The target is a protein from Eubacteriales bacteria that contains the first C-terminal domain of the rRNA methyltransferase RsmF; the sequence used here may be just one domain of it.

Target sequence: PFKPEKPAKPCKEWLEFAGKYFPALADRPLLKAGELLLLPPETPLPPHKLRVMRCGVAAGTVQKNRFVPAHHLFTAFGHTCTNQERLTLDDERTAAWLRGEEIEARTAENGWCCVLVDGFSLGAGKVSGGKVKNHYPKALRNLK

The site spans helical surface and nearby loops, with a mix of charged, polar and small nonpolar side chains. The binder is a nanobody, numbered sequentially along its chain, and it starts without a reliable pose on the target.

Starting nanobody: EVQLVESGGGLVQAGGSLRLSCVASGITISNRSMAWYRQPPGNERDWVATILRRGTVYADSVKGRFTVSRDNAKNTLYLQMNSLEPEDTATYYCWDSASGIWGQGTLVTVSS

Computed backbone of the complex, before any changes:
Amino acid sequence: PFKPEKPAKPCKEWLEFAGKYFPALADRPLLKAGELLLLPPETPLPPHKLRVMRCGVAAGTVQKNRFVPAHHLFTAFGHTCTNQERLTLDDERTAAWLRGEEIEARTAENGWCCVLVDGFSLGAGKVSGGKVKNHYPKALRNLK
Amino acid sequence: EVQLVESGGGLVQAGGSLRLSCVASGITISNRSMAWYRQPPGNERDWVATILRRGTVYADSVKGRFTVSRDNAKNTLYLQMNSLEPEDTATYYCWDSASGIWGQGTLVTVSS
Repeated sequence: PFKPEKPAKPCKEWLEFAGKYFPALADRPLLKAGELLLLPPETPLPPHKLRVMRCGVAAGTVQKNRFVPAHHLFTAFGHTCTNQERLTLDDERTAAWLRGEEIEARTAENGWCCVLVDGFSLGAGKVSGGKVKNHYPKALRNLK
Repeated sequence: EVQLVESGGGLVQAGGSLRLSCVASGITISNRSMAWYRQPPGNERDWVATILRRGTVYADSVKGRFTVSRDNAKNTLYLQMNSLEPEDTATYYCWDSASGIWGQGTLVTVSS
């Protein structure tokens, strides 16, 4: 069974991560389910529609005093990420990215980034050494 | 209409100080997430600091040297920059999270 969601105090690791990469989200309230931090929906649910639902976007976890963002944070809010690697459908890097490969960094700076194709978020990357490292889940990248 | 106007940039010697201002109109800056960014000439935009309701977070490269504050009565965000280094040379931008609006920037040049 999942752990109940409950309000969470903002932690230093989330505030530093969000202040840098998702400042639009940094002051939003947080929920916590076990170790997972979540961003609740912006619009409150009507009271008479209350069902057992997981409402909100997984933001990530704190591991070894670092915030480790969840993939869903980037897919849900990636267009607001301050560090973006922007691709188009015709870009040769797009096919490489979808295969789970690293791509050349052309617009994103070192650190976490959102990889977008024609404005649609494909999820998280990590920029280092002029390359965007693919953090696409293995189960989605290659099922040969 | 939301506008952010930065000022206070200029030429300063290494080790010196400057204070930048970001005057907001069309919004009230109290209790908003706002940020400073900088773009060194010919280089990528870098995050500097974000002021939140409950505090301010800073990039490691500026911690202890830079301080963000706001004056709600003047609707102005400040960046106090001390112990400036040539690597701090950049155009500095103010940013408002709720509107997504950027200022036009103010240039800071730090000479050795």

All structures and binding changes here are computed by a model that judges predicted interfaces; none is measured. Each design makes replacements in the parent sequence, the best so far, and is compared with it.

What does S33Y+V57I do to the starting nanobody? Predicted affinity is lower. A small CDR1 side chain becomes a large aromatic one, and a CDR2 valine grows by a carbon. Neither version docks convincingly, so contacts cannot explain the decline.

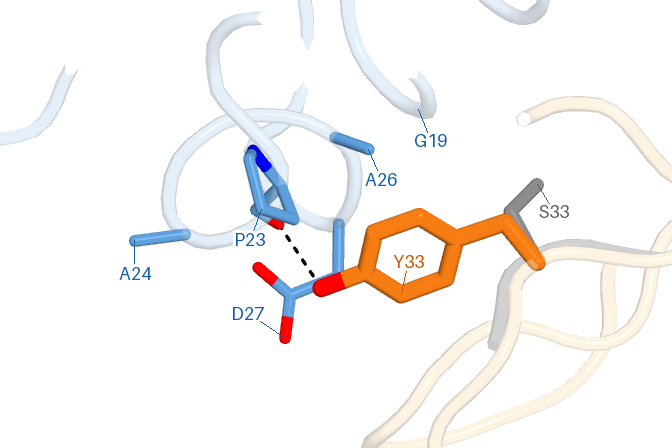
S33Y near target P23, A24 and A26, with the old binder laid onto the new pose; in the close-ups, old side chains are gray, new ones orange and target residues blue. Here and below, any dashes link polar atoms that lie close in one sampled model; the description keeps to bonds found in a majority of the models.

How does L52E+W95F compare? It too has lower predicted affinity. It puts a negative charge in CDR2 and a smaller ring in CDR3, but the placement remains too uncertain to say why it suffers.

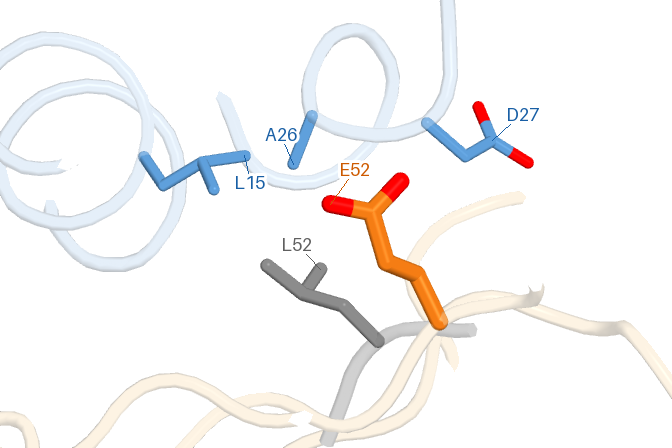
L52E with target L15, A26 and D27.

What about L52Y alone? The predicted affinity is again lower. Exchanging leucine for an aromatic ring with a hydroxyl yields no dependable pose, and the starting sequence remains the parent.

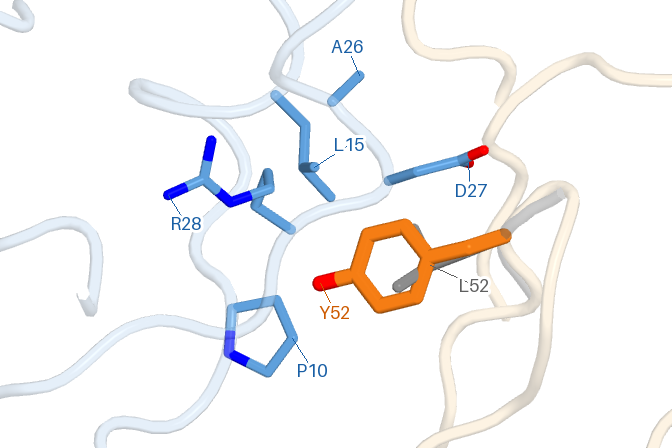
L52Y near target L15, A26 and D27, with the old binder laid onto the new pose.

What follows from V57I+G100R? Predicted affinity is higher, and this becomes the parent sequence. A credible pose appears, with I57 resting against target L15 and E16, and R100 in CDR3 grazing target H79 and T80. Extra nonpolar bulk and a longer reach could both help, but their effects are not separated.

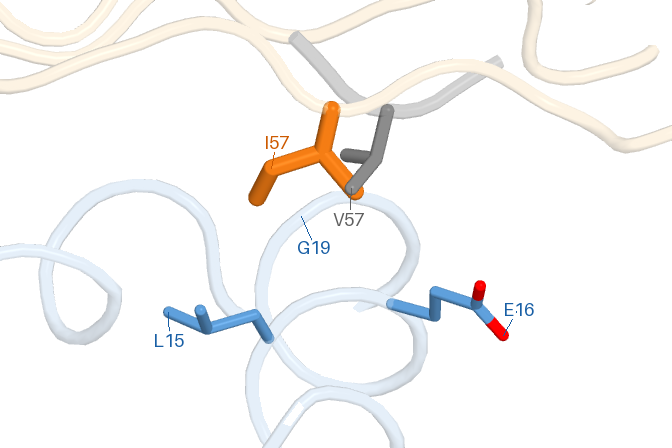
V57I with target L15, E16 and G19.

How does the new parent take L52S? Its predicted affinity drops. L52 lies against target A26 and D27, whereas with serine the pose becomes uncertain. Serine is probably too small to cover that patch.

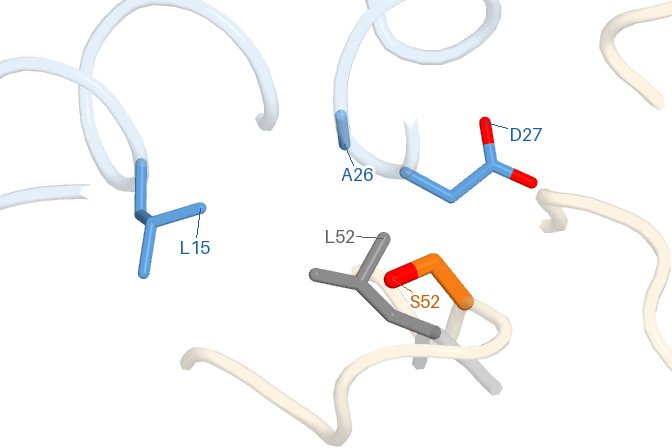
L52S with target L15, A26 and D27.

What is the effect of S33R+I57H? Predicted affinity is far lower. In the parent, S33 touches target P23 and hydrogen-bonds to its backbone, while I57 meets L15 and E16. The variant has no trustworthy pose. Arginine may crowd the proline, or histidine may be too polar beside the target leucine.

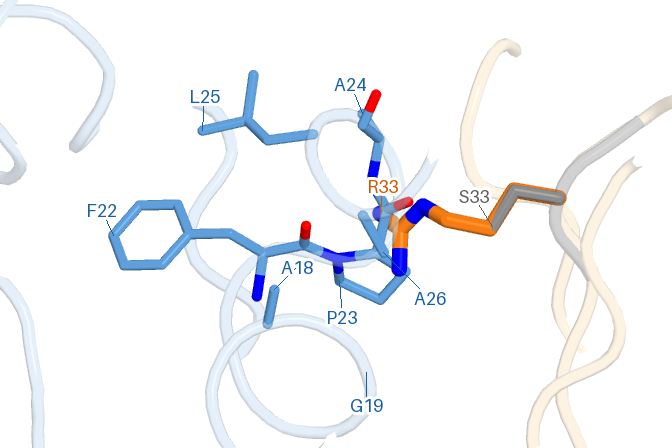
S33R near target G19, P23 and A24, with the variant laid onto the earlier design's pose.

Where does L52Y+R100S land? Below the parent in predicted affinity. The leucine contacts with target A26 and D27 and the arginine's light touch on H79 and T80 give way to an unsettled pose. This design alone cannot show which replacement is responsible.

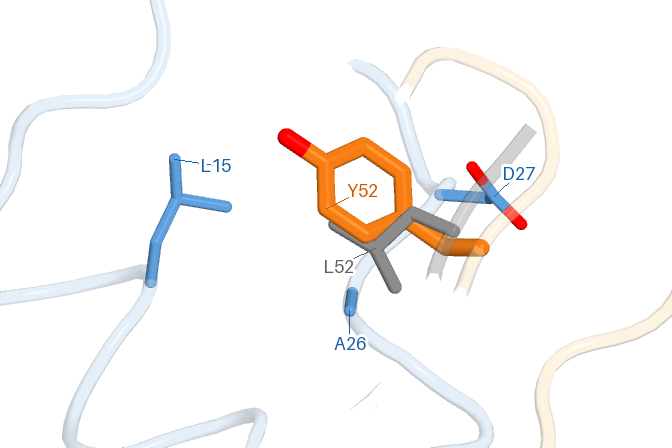
L52Y with target L15, A26 and D27.

And L52E+R100E? This pair gives a much lower predicted affinity, and the model cannot place it reliably. Glutamate at 52 could be repelled by target D27, which the leucine touched, while glutamate at 100 reverses the charge beside H79 and T80. Either may contribute.

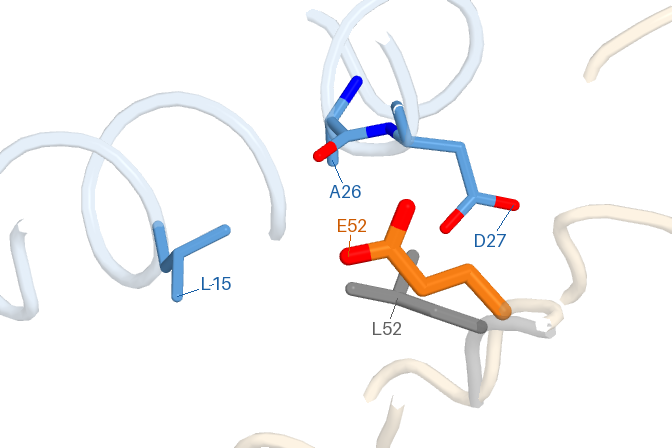
L52E near target L15, A26 and D27, with the variant laid onto the earlier design's pose.

What happens when L52Y alone is made in this parent? Predicted affinity is far higher, and the parent sequence now carries L52Y+V57I+G100R. Tyrosine covers target A26 and D27 as leucine did, but its neighbours change. Binder Y37 gains a hydrogen bond to target T82, T50 meets P23, and the R54 backbone bonds to D27, while S97 leaves P23.

The ring may seat the whole interface better, though only in a suitable background, since the same replacement hurt the starting nanobody. Comparison with L52Y+R100S also shows that arginine is favored over serine at 100.

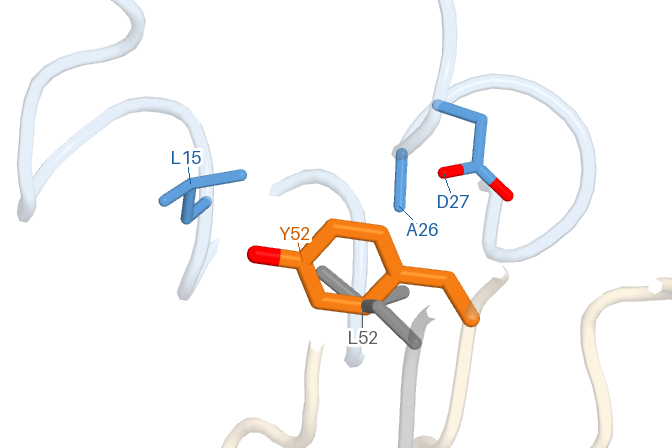
L52Y with target L15, A26 and D27.

How does R54K+W95F fare? Predicted affinity falls sharply. R54 in CDR2 engages target D27 through a salt bridge, close packing and hydrogen bonds; lysine keeps only the bond from its own backbone. F95 touches target P23 and T82 as tryptophan did. Binder W47 and S97 gain contacts, but Y37 loses target T82 and R100 loses its bond to the H79 backbone. The weaker hold on D27 is a plausible cause, though it is not isolated.

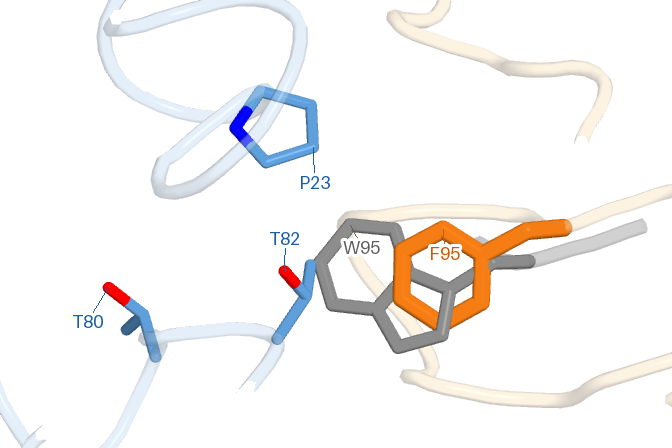
W95F with target P23, T80 and T82.

What comes of S97A+R100K? The result is a far lower predicted affinity, with no secure pose. In the parent, S97 in CDR3 touches target A24, and R100 lies along H79 and T80, bonding to the H79 backbone. Lysine keeps the charge but lacks arginine's flat, hydrogen-bonding tip, which may matter here; losing the serine hydroxyl could also count.

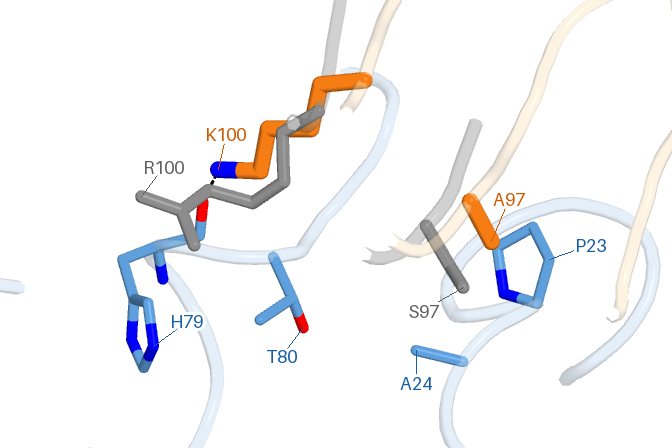
S97A+R100K with target P23, A24, H79 and T80.

What does Y52L+R54S do? It lowers predicted affinity greatly. Leucine only skims target L15 and D27, where tyrosine sat against A26 and D27, and serine keeps none of R54's contacts. Binder S33 also stops packing against target P23, and Y37 loses T82. Shrinking both residues beside D27 seems to loosen the wider interface.

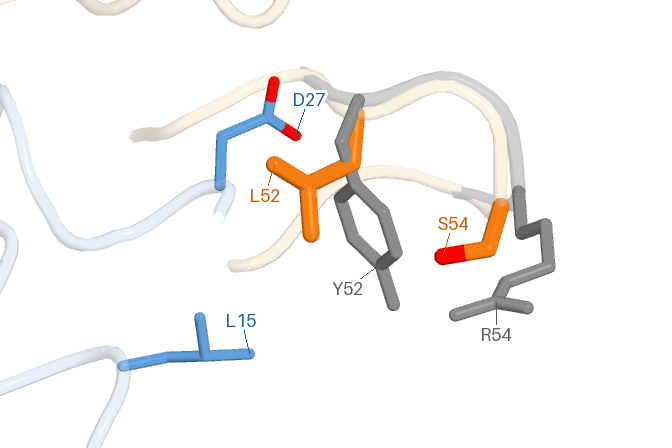
Y52L+R54S with target L15 and D27, the old binder laid onto the new pose.

How does W95F+S97V turn out? Predicted affinity rises, and both replacements join the parent sequence. The pose shifts: F95 keeps target T82 but gives up P23, while V97 reaches P23 as well as A24. Binder Y37 now lies against target K20 and moves its hydrogen bond from the K20 backbone to that of G19. Binder E44 forms a salt bridge with K20, and S33 loses P23. A nonpolar residue at 97 plausibly suits the proline and alanine, but the gain belongs to the pair.

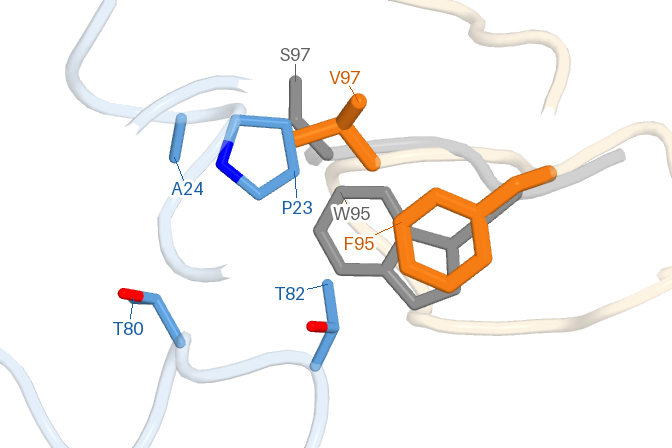
W95F+S97V with target P23, A24, T80 and T82.

What changes with V97A? Predicted affinity is about the same, so the parent keeps valine. Alanine still touches target P23 and A24. The pose shifts again, restoring hydrogen bonds from binder S33 and Y37 at the expense of the E44 salt bridge and Y37's newer contacts. Either small nonpolar residue appears to serve, hinting that lysine was the costlier half of S97A+R100K, although that background differed.

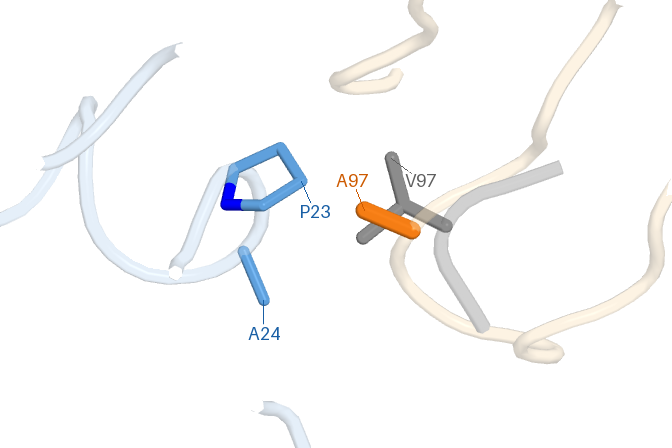
V97A with target P23 and A24.

What is the result of Y52R+R100Q? Predicted affinity is much lower. In this parent, Y52 hydrogen-bonds to the backbone of target P23 and leans on D27; arginine instead touches A24 and forms a salt bridge with D27. Q100 bonds to target Q84, abandoning H79 and T80. Binder T50 gains P23 as V97 loses A24. The new polar contacts apparently do not make up for those displaced.

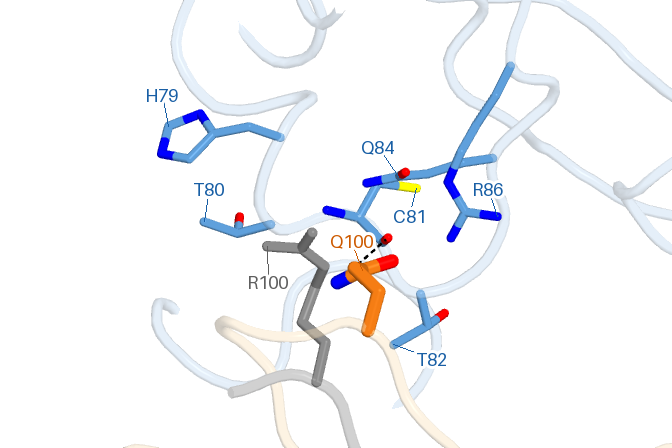
R100Q with target H79, T80, T82 and Q84.

How about Y52L+R100N? A large fall in predicted affinity follows, and the pose is no longer dependable. Leucine's side chain cannot make tyrosine's bond to target P23, and asparagine may be too short to reach H79 and T80.

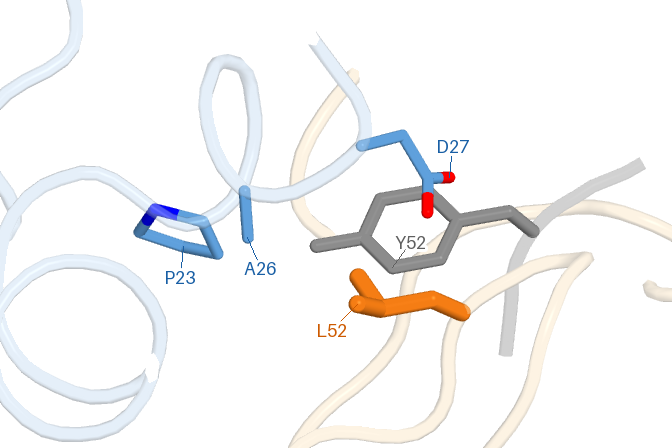
Y52L with target P23, A26 and D27.

What does Y52F do? Predicted affinity is far lower, and the model again finds no convincing pose. Only the hydroxyl is removed, which suggests that its bond to the target P23 backbone is important in this arrangement and that a ring beside D27 is not enough.

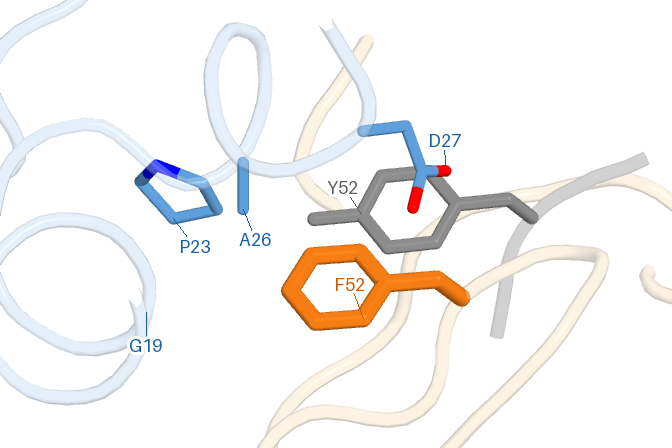
Y52F with target G19, P23, A26 and D27.

The best design overall is L52Y+V57I+W95F+S97V+G100R, with a confidently modelled interface and far higher predicted affinity than the start.

Final nanobody: EVQLVESGGGLVQAGGSLRLSCVASGITISNRSMAWYRQPPGNERDWVATIYRRGTIYADSVKGRFTVSRDNAKNTLYLQMNSLEPEDTATYYCFDVASRIWGQGTLVTVSS

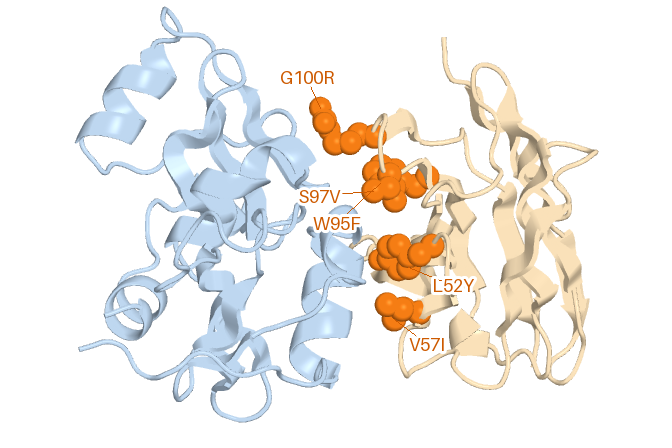
The final complex, with the target pale blue, the binder pale orange and side chains that differ from the start as orange spheres.

For this target, the predictions favor tyrosine at binder position 52, bonding to the P23 backbone beside D27, together with arginine at 100 reaching target H79 and T80. The best design also has nonpolar I57 against target L15, A26 and D27, F95 against T82, and valine at 97 against P23 and A24, where alanine does about as well.

The framework supplies much of the remaining modelled interface, though none of these residues was varied. Binder Y37 and W47 lie along the target helix around G19 and K20, while E44, R45 and D60 form salt bridges with target K20, E109 and K12, respectively. D60 also sits close to the like charge of target E16.

The predictions argue against removing the hydroxyl at 52 or shrinking that residue, and against serine at 100. With less certainty, because the replacements came in pairs, they disfavor charge at 52, other substitutes for R100, bulk at 33, histidine at 57 and replacing R54, even with lysine.